The target is a bacterial B12-binding domain-containing protein: MRPLRVLIGTLGLDQHEVGAIAVARQLRDAGMEVVYLGRFNLPPAIVKAAVDETVDVIGLSCHSWEYLYYVDELLGLLRERGLDIPVVLGGSVITAADARALEAKGVAATFGPTTVAEEIPEAIRRLGAARAG

The starting binder is an antibody Fv, numbered sequentially along each chain: VH: QVQLVQSGAEVKKPGASVKVSCKASGYDFDELIMHWVRQAPGQGLEWMGETLIEFDHTTYNEKFKGKATMTRDTSTSTAYMELSSLRSEDTAVYYCTISEYDDYPLRYWGQGTLVTVSS VL: DIVMTQTPLSLSVTPGQPASISCRSSQSLLGSDGENLLEWYLQKPGQSPKLLIYKASNRFSGVPDRFSGSGSGTGFTLKISRVEAEDVGVYYCFQSFTRTFTFGGGTKLEIK

In silico complex, binder last:
Amino acid sequence: MRPLRVLIGTLGLDQHEVGAIAVARQLRDAGMEVVYLGRFNLPPAIVKAAVDETVDVIGLSCHSWEYLYYVDELLGLLRERGLDIPVVLGGSVITAADARALEAKGVAATFGPTTVAEEIPEAIRRLGAARAG
Amino acid sequence: QVQLVQSGAEVKKPGASVKVSCKASGYDFDELIMHWVRQAPGQGLEWMGETLIEFDHTTYNEKFKGKATMTRDTSTSTAYMELSSLRSEDTAVYYCTISEYDDYPLRYWGQGTLVTVSS
Amino acid sequence: DIVMTQTPLSLSVTPGQPASISCRSSQSLLGSDGENLLEWYLQKPGQSPKLLIYKASNRFSGVPDRFSGSGSGTGFTLKISRVEAEDVGVYYCFQSFTRTFTFGGGTKLEIK
């Protein structure tokens, strides 16, 4: 059994990597394999990387308001491809109202400005384990 | 003192491959983004791709996918760029250069490696 | 890809006179944090490129104050207030806003 493989990067034209890097390091330290894409990840490139690397979870950092437009595209592309890969979003711009709407659209978890960073690896592990069939 | 030292000039025949090395010193290699830049004779600079060293993730300029392969060895603080199926059009000076996460400028450059492909 | 267009292609300047180089991008380089991800590099004859200006207007360490950058969005300018002989070389603008990162075609500065 290979360790969980998690894709991490910033969504869209977001340039702010500090949070994404911190999460990537936490997941690696927790024994997961991380595919870190860096900044500037548009939905088609995310889906391609997720397929090519056979990732178990897609984790995206959102620090720019345009993330809402890109999330719809990403979920649509995954659906079109028949891919059942949980998507999690983290970022300072995610309001509680946004979190509820995003989960209704199929986002598996959101991590807003009040999330304790140490909770993120455990949540991702649960999502990856639940997906395993 | 930050330094990027590249391997020496290479002369190759068409169809061969070449692997250019770039050894970094003077800082923590894992915190770097290693970029490769091409300059054909008498022409401008062209970004080829970047490797996020800590996570071993490379993003290529689409023009060079399948032509270039960028790798790294963290134990020797050395990045590599390999060109396959060389053609005369691949004759150029190849530079390594670095940036850091969230620090976009290409602050330090290697001395360049001339690769000459001649029949 | 973002196309970076530099003008002029070359210029010849009497020492002590000003010089101005223009760079235009095919789309805005203004990032979400309000900073323009545009850089200027100088490649002196026989040397590797060296960073002059980052984020459109900030001089890199050790760059003389006769160099200044300005502009926002799609239009950018590098100015040299008083050209010196050591300023000879090719100047490149570069966008680090989104992949694929791209250089301008270069502007050759010569001394008259």
């Amino acid at each position: 059994m290979r360790p969980l493989r998690v894709l991490i990067g910033t969504l869209g034209l977001d340039q702010h990597e500090v949070g994404a890097i911190a999460v990537a390091r936490q997941l690696r330290d927790a024994g997961m394999e991380v595919v870190y894409l860096g900044r500037f990840n548009l939905p088609p490139a995310i889906v391609k990387a997720a397929v090519d690397e056979t990732v178990d979870v897609i984790g995206l950092s959102c620090h720019s308001w345009e993330y809402l437009y890109y999330v719809d595209e990403l979920l649509g592309l995954l659906r079109e491809r028949g891919l059942d890969i949980p998507v999690v979003l983290g970022g300072s711009v995610i309001t509680a109202a946004d979190a509820r709407a995003l989960e209704a659209k199929g986002v598996a978890a959101t991590f807003g400005p009040t999330t304790v960073a140490e909770e993120i690896p455990e949540a991702i592990r649960r999502l990856g384990a639940a997906r395993a069939g | 003192q930050v330094q990027l030292v590249q391997s020496g000039a290479e002369v190759k025949k068409p169809g061969a491959s070449v692997k250019v090395s770039c050894k970094a010193s003077g800082y923590d290699f894992d915190e770097l983004i290693m970029h490769w830049v091409r300059q054909a004779p008498g022409q401008g600079l062209e970004w080829m791709g970047e490797t996020l060293i800590e996570f071993d993730h490379t993003t290529y300029n689409e023009k060079f996918k399948g032509k270039a392969t960028m790798t790294r060895d963290t134990s020797t603080s050395t990045a590599y760029m390999e060109l396959s199926s060389l053609r005369s059009e691949d004759t150029a000076v190849y530079y390594c250069t670095i940036s850091e996460y969230d620090d976009y400028p290409l602050r330090y450059w290697g001395q360049g490696t001339l690769v000459t492909v001649s029949s | 890809d973002i196309v970076m267009t530099q003008t002029p292609l070359s210029l010849s300047v009497t020492p002590g006179q000003p010089a101005s180089i223009s760079c235009r991008s095919s789309q805005s380089l203004l990032g979400s944090d309000g900073e323009n991800l545009l850089e200027w590099y100088l490649q002196k004859p026989g040397q590797s490129p060296k960073l002059l200006i980052y984020k459109a207007s900030n001089r890199f360490s050790g760059v003389p104050d006769r160099f200044s950058g300005s502009g926002s969005g799609t239009g950018f300018t590098l100015k040299i207030s008083r050209v010196e002989a050591e300023d000879v070389g090719v100047y490149y603008c570069f966008q680090s806003f989104t992949r694929t990162f791209t250089f301008g075609g270069g502007t050759k500065l010569e001394i008259k």

Every structure and binding effect described here is a computational prediction, not a measurement.

## Step 1: H:101, L:32, L:37

Leucine in place of H:Tyr101, phenylalanine in place of L:Ser32 and methionine in place of L:Leu37 are together predicted to underperform the starting design, which remains the running best. (H: and L: mark the binder's heavy and light chains; target residues have no prefix.)

Originally the tyrosine packs against Ile21 and Tyr36, the serine hydrogen-bonds to Ser64, and L:Leu37 rests on Gln15. The variant cannot be placed reliably, so the costly edit is unknown.

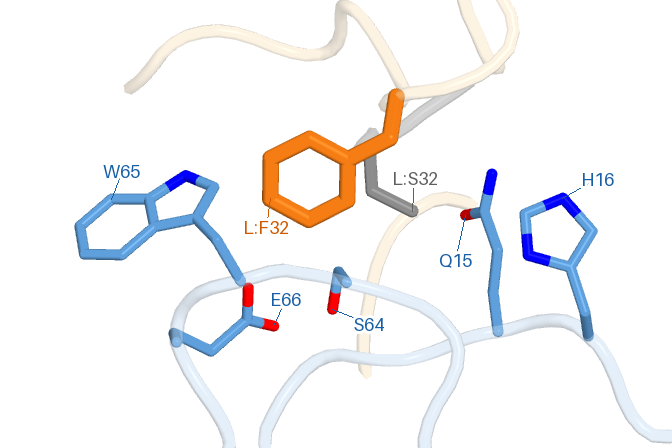
Phenylalanine in place of L:Ser32 near Gln15, His16 and Ser64, with the old side chain gray, the new one orange and target residues blue. Only one of the repeated predictions is pictured each time, with dashes for its possible hydrogen bonds; only those that persist from model to model count as bonds in the text.

## Step 2: H:52, H:55, H:102, L:33

Carrying alanine in place of H:Leu52, tyrosine in place of H:Phe55, glutamate in place of H:Asp102 and glycine in place of L:Asp33, the binder is predicted to bind far worse than the running best.

The leucine and phenylalanine cover Tyr36, while H:Asp102 hydrogen-bonds to the backbone of Glu17 and Val18. Either arrangement may be disturbed, but no dependable pose emerges.

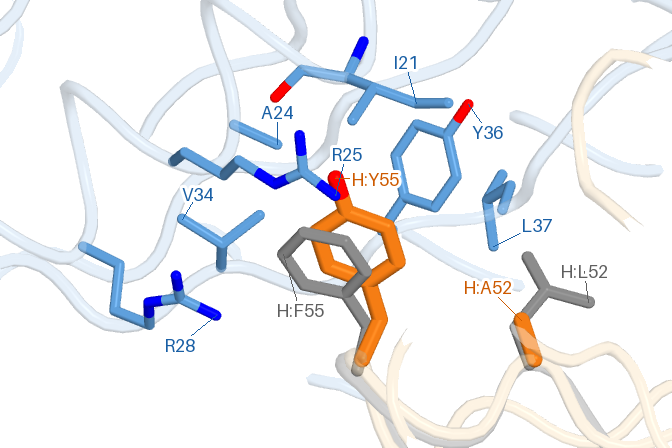
Tyrosine in place of H:Phe55 and alanine in place of H:Leu52, overlaid on the earlier pose near Ala24 and Tyr36.

## Step 3: H:54, H:55, L:32, L:96

With aspartate in place of H:Glu54, isoleucine in place of H:Phe55, threonine in place of L:Ser32 and valine in place of L:Ser96, modelled binding is far worse.

H:Glu54 forms salt bridges with Arg25 and Arg28, and H:Phe55 lies against Ala24 and Tyr36. Branched isoleucine may be a poor substitute for a flat ring, though the new geometry is uncertain and no edit is isolated.

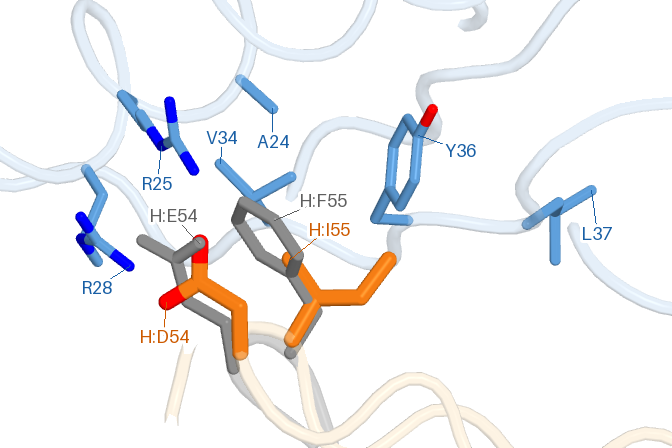
Isoleucine in place of H:Phe55 and aspartate in place of H:Glu54, overlaid on the earlier pose near Arg25, Arg28 and Tyr36.

## Step 4: L:31, L:97

Aspartate in place of L:Gly31, paired with valine in place of L:Phe97, is predicted to outperform the running best. Both edits carry forward.

Where glycine only grazes Gln15, aspartate hydrogen-bonds to it and meets Phe40. Valine gives up most of the ring's contact with Leu13, whose backbone now bonds to that of L:Ser32. The gains apparently outweigh hydrogen bonds lost at H:Tyr104 and L:Ser96.

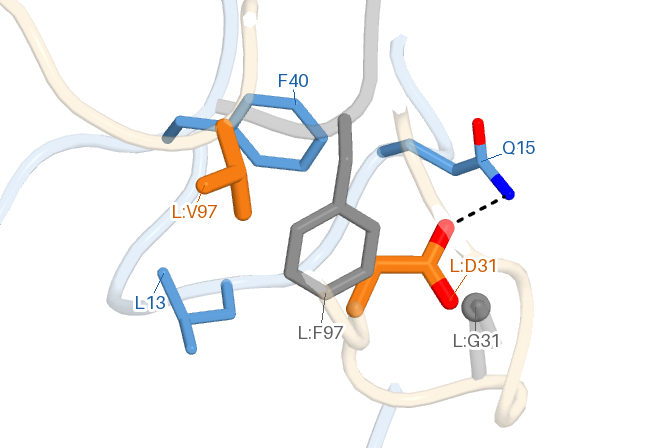
Aspartate in place of L:Gly31 and valine in place of L:Phe97, beside Leu13, Gln15 and Phe40.

## Step 5: H:101, H:102

Carrying glutamine in place of H:Tyr101 and asparagine in place of H:Asp102, the binder is expected to bind worse than the running best.

Glutamine keeps contact with Ile21 and hydrogen-bonds to Arg25, but lacks the ring's packing against Glu17 and Tyr36. Asparagine settles against Val18. The binder shifts and L:Asp31 loses its Gln15 bond and Phe40 contact, so some of the cost may arise far from the edits.

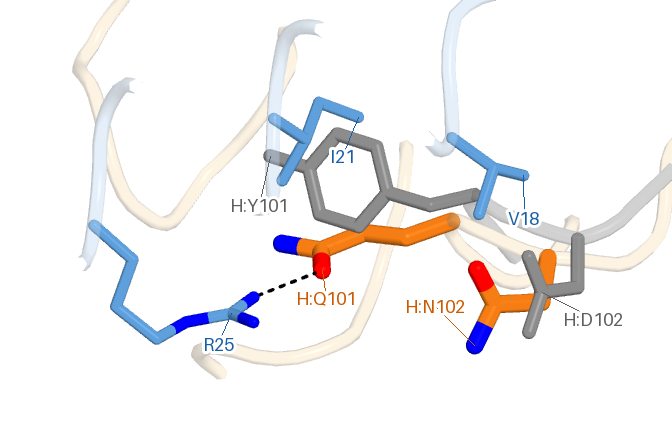
Asparagine in place of H:Asp102 and glutamine in place of H:Tyr101 near Val18, Ile21 and Arg25, with the old binder overlaid on the new pose.

## Step 6: H:54, H:102, H:103

With tyrosine in place of H:Glu54, glutamate in place of H:Asp102 and tyrosine in place of H:Asp103, computed binding is far worse.

Neither aspartate has much target contact in the running best, whereas H:Glu54 pairs with Arg25 and Arg28. Removing that charge is a likely cause, although there is no trustworthy pose to confirm it.

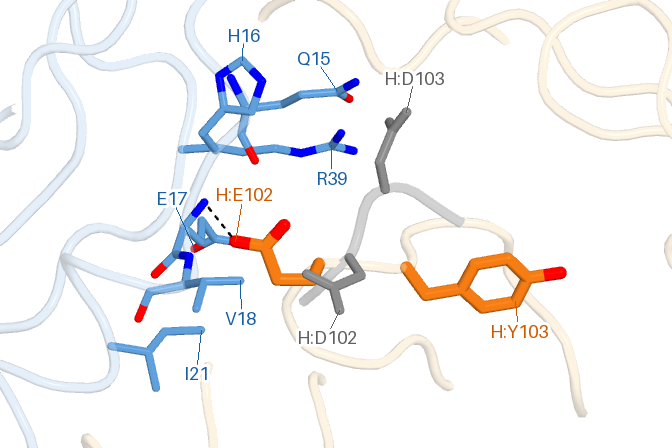
Glutamate in place of H:Asp102 and tyrosine in place of H:Asp103, near Glu17, Val18 and Arg39.

## Step 7: L:98, L:99, L:101

Serine in place of L:Thr98, glutamate in place of L:Arg99 and methionine in place of L:Phe101 are predicted to outperform the running best, and all are kept.

Arginine's hydrogen bonds to the backbone of Arg39 and Phe40 give way to glutamate packing against Phe40; the serine and methionine only brush the target. The pose shifts, and H:Glu50 gains a salt bridge to Arg39, H:Leu52 meets Ile21, and H:His57 bonds to the Tyr36 backbone. Removing a positive charge near Arg39 may permit this arrangement, but the edits are not tested separately.

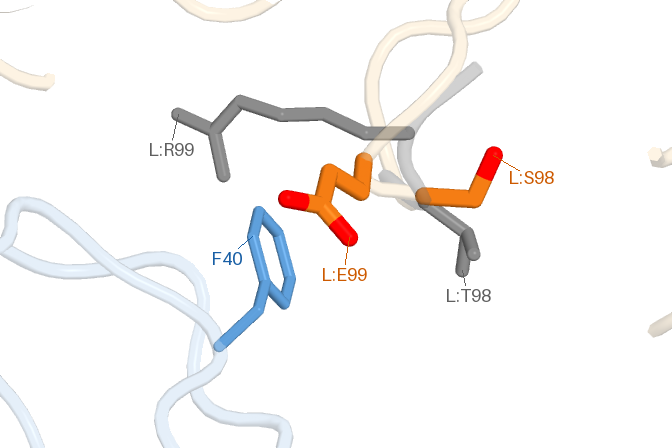
Glutamate in place of L:Arg99 and serine in place of L:Thr98 beside Phe40, with the old binder overlaid on the new pose.

## Step 8: H:33, H:50, H:52, L:98

Carrying glutamine in place of both H:Ile33 and H:Glu50, phenylalanine in place of H:Leu52 and asparagine in place of L:Ser98, the binder is predicted to bind worse than the running best.

Neutral H:Gln50 cannot keep the Arg39 salt bridge, and H:Asp102 loses its bonds to the target backbone. Phenylalanine adds contact with Tyr36, seemingly too little to compensate. The other edited positions remain peripheral.

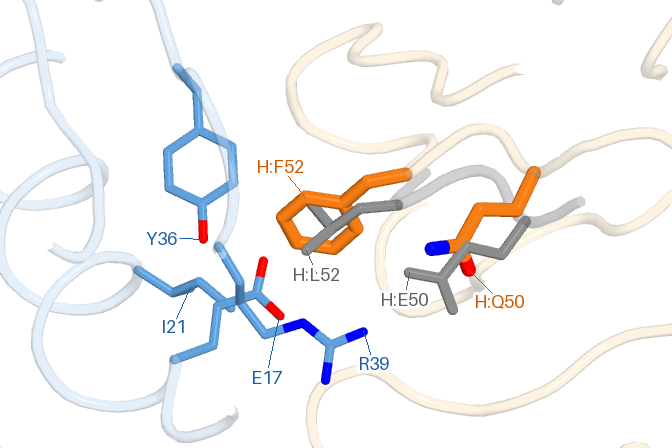
Phenylalanine in place of H:Leu52 and glutamine in place of H:Glu50, near Ile21, Tyr36 and Arg39.

## Step 9: H:57, H:102, L:31

With leucine in place of H:His57, threonine in place of H:Asp102 and isoleucine in place of L:Asp31, expected binding is far worse.

The histidine hydrogen-bonds to the backbone of Tyr36 and Leu37, and H:Asp102 to that of Glu17 and Val18. Leucine's side chain cannot hydrogen-bond and threonine has no carboxylate, so these anchors may fail. The variant's pose is unresolved.

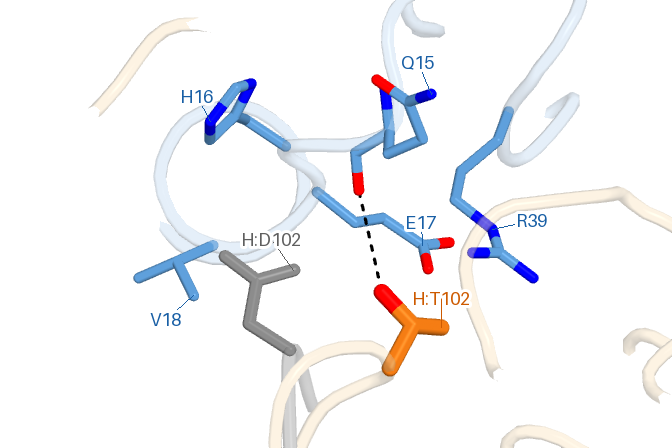
Threonine in place of H:Asp102, near His16, Glu17 and Val18.

## Step 10: H:102, L:98

Tyrosine in place of H:Asp102, together with leucine in place of L:Ser98, is computed to underperform the running best.

Tyrosine still touches Val18 but forfeits the backbone hydrogen bonds and the His16 contact. Position L:98 only skims Phe40 either way. This points to H:102, where a compact carboxylate probably suits the target's backbone amides better than a bulky ring.

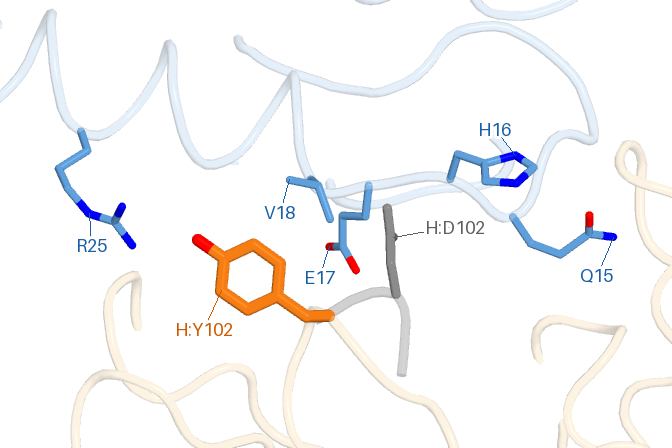
Tyrosine in place of H:Asp102, near His16, Glu17 and Val18.

## Step 11: H:54, L:33, L:99

Carrying tyrosine in place of H:Glu54, arginine in place of L:Asp33 and valine in place of L:Glu99, the binder is predicted to bind far worse than the running best.

The replaced acids respectively pair with Arg25 and Arg28, hydrogen-bond to His16, and lean on Phe40. No reliable pose results, but so positive a shift in charge probably suits this arginine-rich surface poorly.

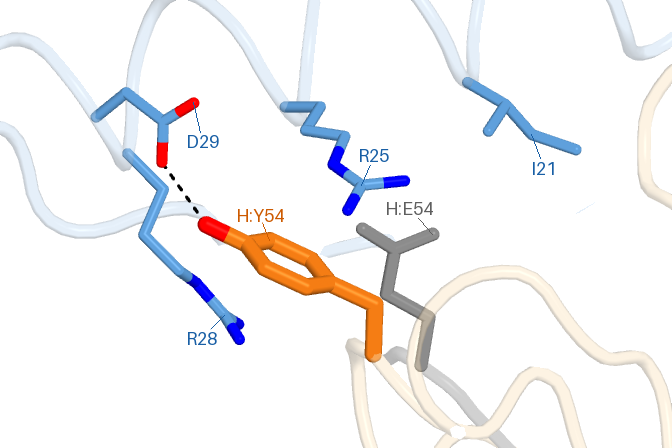
Tyrosine in place of H:Glu54, near Arg25 and Arg28.

## Step 12: H:31, H:32, H:54, H:101

With aspartate in place of both H:Glu31 and H:Glu54, isoleucine in place of H:Leu32 and phenylalanine in place of H:Tyr101, predicted binding is better. This becomes the running best.

The new contacts converge on a target helix. H:Asp31 forms a salt bridge with Arg25, where glutamate had no lasting contact. H:Asp54 retains the bridges to Arg25 and Arg28 and adds a backbone hydrogen bond to Arg28. H:Phe101 lies against Arg25 as well as Ile21, and the H:Asp30 backbone also bonds to Arg25. H:Ile32 stays clear of the target. Since H:Asp54 is accommodated here, the loss in step 3 may stem from its companion edits.

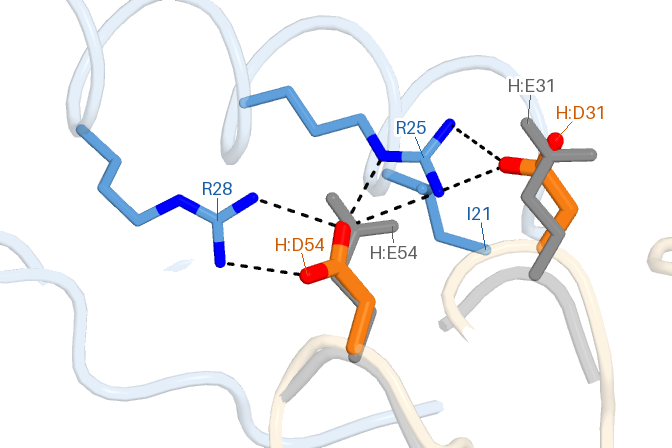
Aspartate in place of both H:Glu54 and H:Glu31, near Ile21, Arg25 and Arg28.

## Step 13: H:52, L:31

Tyrosine in place of H:Leu52 and glutamate in place of L:Asp31 are predicted to underperform the running best by a wide margin.

Tyrosine leaves Ile21 for Tyr36 and a hydrogen bond to Glu17, while glutamate bonds to Gln15. Elsewhere, L:Ser32 loses its bond to Asp14 and L:Val97 its packing against Gln15. These exchanges do not readily explain so large a loss.

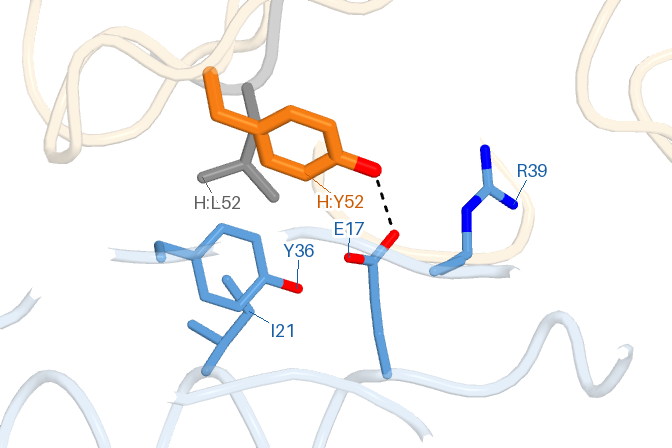
Tyrosine in place of H:Leu52, near Glu17, Ile21 and Tyr36.

## Step 14: H:30, H:101, L:31, L:33

Carrying valine in place of H:Asp30, tyrosine in place of H:Phe101, leucine in place of L:Asp31 and proline in place of L:Asp33, the binder is expected to bind far worse than the running best.

The edited heavy-chain positions keep their contacts, and leucine rests against Gln15 and His16. Proline, however, loses the hydrogen bond to His16, and H:Asp102 releases His16 and the backbone of Glu17 and Val18. A weaker polar hold on this target loop is a likely explanation.

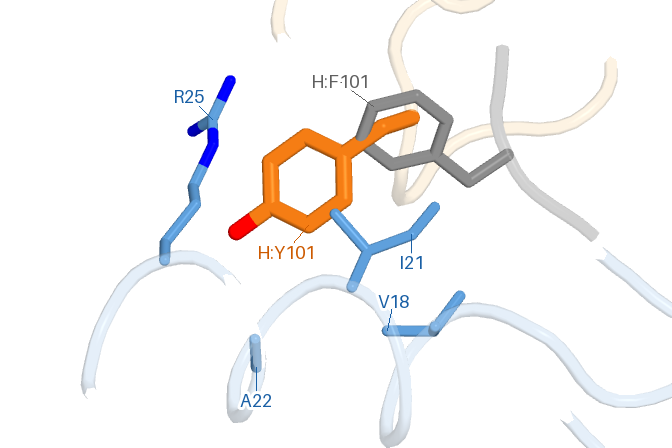
Tyrosine in place of H:Phe101, near Ile21 and Arg25.

## Step 15: H:54, H:101, L:97

With glutamate in place of H:Asp54, tyrosine in place of H:Phe101 and phenylalanine in place of L:Val97, modelled binding is worse.

Each edit restores a starting residue. The H:54 salt bridges and L:97 contacts with Gln15 survive, but the backbone bonds from H:54 to Arg28 and H:Asp30 to Arg25 disappear, as does H:101 packing against Arg25. Close fit around the arginines appears to matter beyond charge alone.

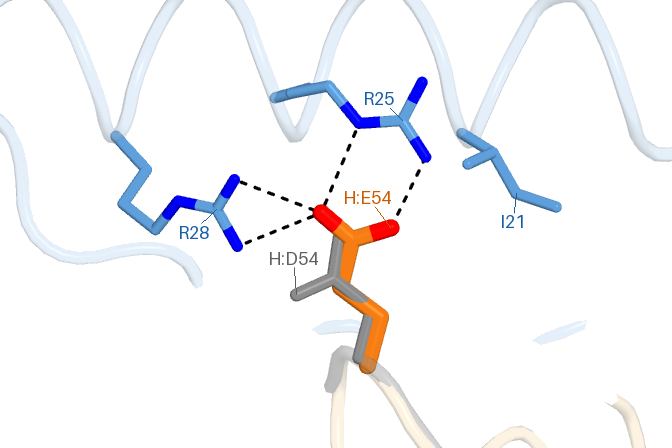
Glutamate in place of H:Asp54, near Arg25 and Arg28.

## Step 16: H:55, L:98, L:99

Tryptophan in place of H:Phe55, leucine in place of L:Ser98 and aspartate in place of L:Glu99 are computed to fall far below the running best.

H:Phe55 nestles among Ala24, Arg25, Arg28, Val34 and Tyr36. Tryptophan may overfill that space, and the shorter acid may miss Phe40. Without a credible pose, both ideas remain conjecture.

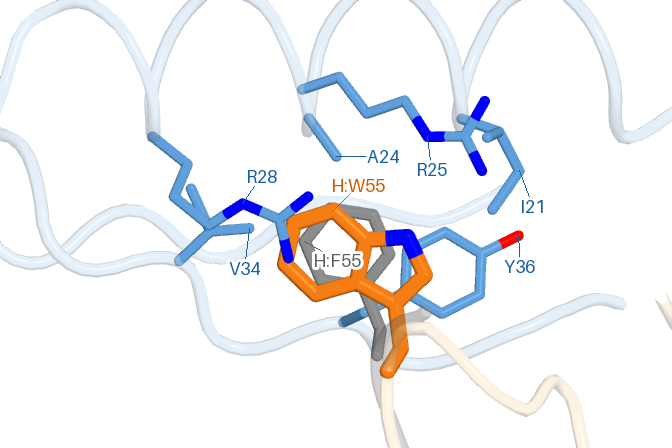
Tryptophan in place of H:Phe55, among Ala24, Arg25, Arg28, Val34 and Tyr36.

## Step 17: H:50, H:102, L:31, L:98

Carrying lysine in place of H:Glu50, glutamate in place of H:Asp102, leucine in place of L:Asp31 and glycine in place of L:Ser98, the binder is predicted to bind far worse than the running best.

Lysine pairs with Glu17 instead of Arg39. H:Glu102 keeps the charge but loses the bonds to the target backbone, suggesting that length matters there. L:Ser32 also loses its bonds to Asp14 and His16. New contacts, including leucine against His16 and a glycine backbone bond to Arg39, apparently cannot compensate.

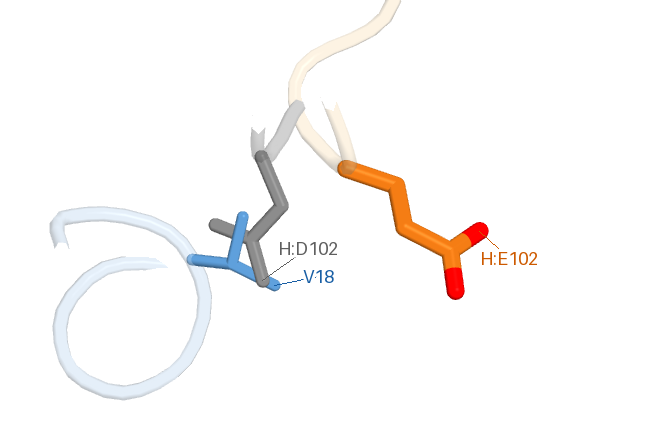
Glutamate in place of H:Asp102 beside Val18, with the old binder overlaid on the new pose.

## What the target favors

The best design combines steps 4, 7 and 12 and is predicted to bind far better than the start, with a confidently modelled interface: VH: QVQLVQSGAEVKKPGASVKVSCKASGYDFDDIIMHWVRQAPGQGLEWMGETLIDFDHTTYNEKFKGKATMTRDTSTSTAYMELSSLRSEDTAVYYCTISEFDDYPLRYWGQGTLVTVSS VL: DIVMTQTPLSLSVTPGQPASISCRSSQSLLDSDGENLLEWYLQKPGQSPKLLIYKASNRFSGVPDRFSGSGSGTGFTLKISRVEAEDVGVYYCFQSVSETMTFGGGTKLEIK

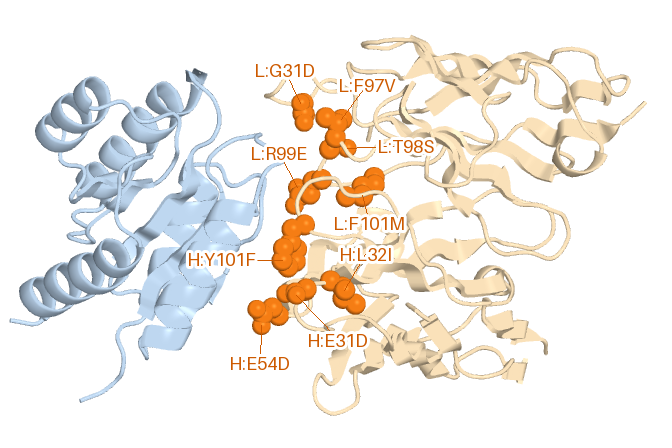
The final complex, with the target pale blue, the binder pale orange and side chains that differ from the start as orange spheres.

The predictions favor acids facing the target's arginines: aspartate at H:31 for Arg25, aspartate at H:54 for Arg25 and Arg28, and glutamate at H:50 for Arg39. Moderately sized nonpolar side chains suit the surface around Ile21, Ala24 and Tyr36, namely leucine at H:52 and phenylalanine at H:55 and H:101.

Exposed target backbone calls for polar partners, with histidine at H:57 for Tyr36 and Leu37, and aspartate at H:102 for Glu17 and Val18. The compact residues L:Asp31, L:Ser32, L:Asp33 and L:Val97 hold the loop from Asp14 to His16, while L:Glu99 meets Phe40.

The predictions disfavor removing the acids at H:50 and H:54, adding positive charge, enlarging H:52 or H:55, and replacing H:Asp102, even with glutamate. Because every step combines edits, these preferences are firmer as a pattern than at any single position.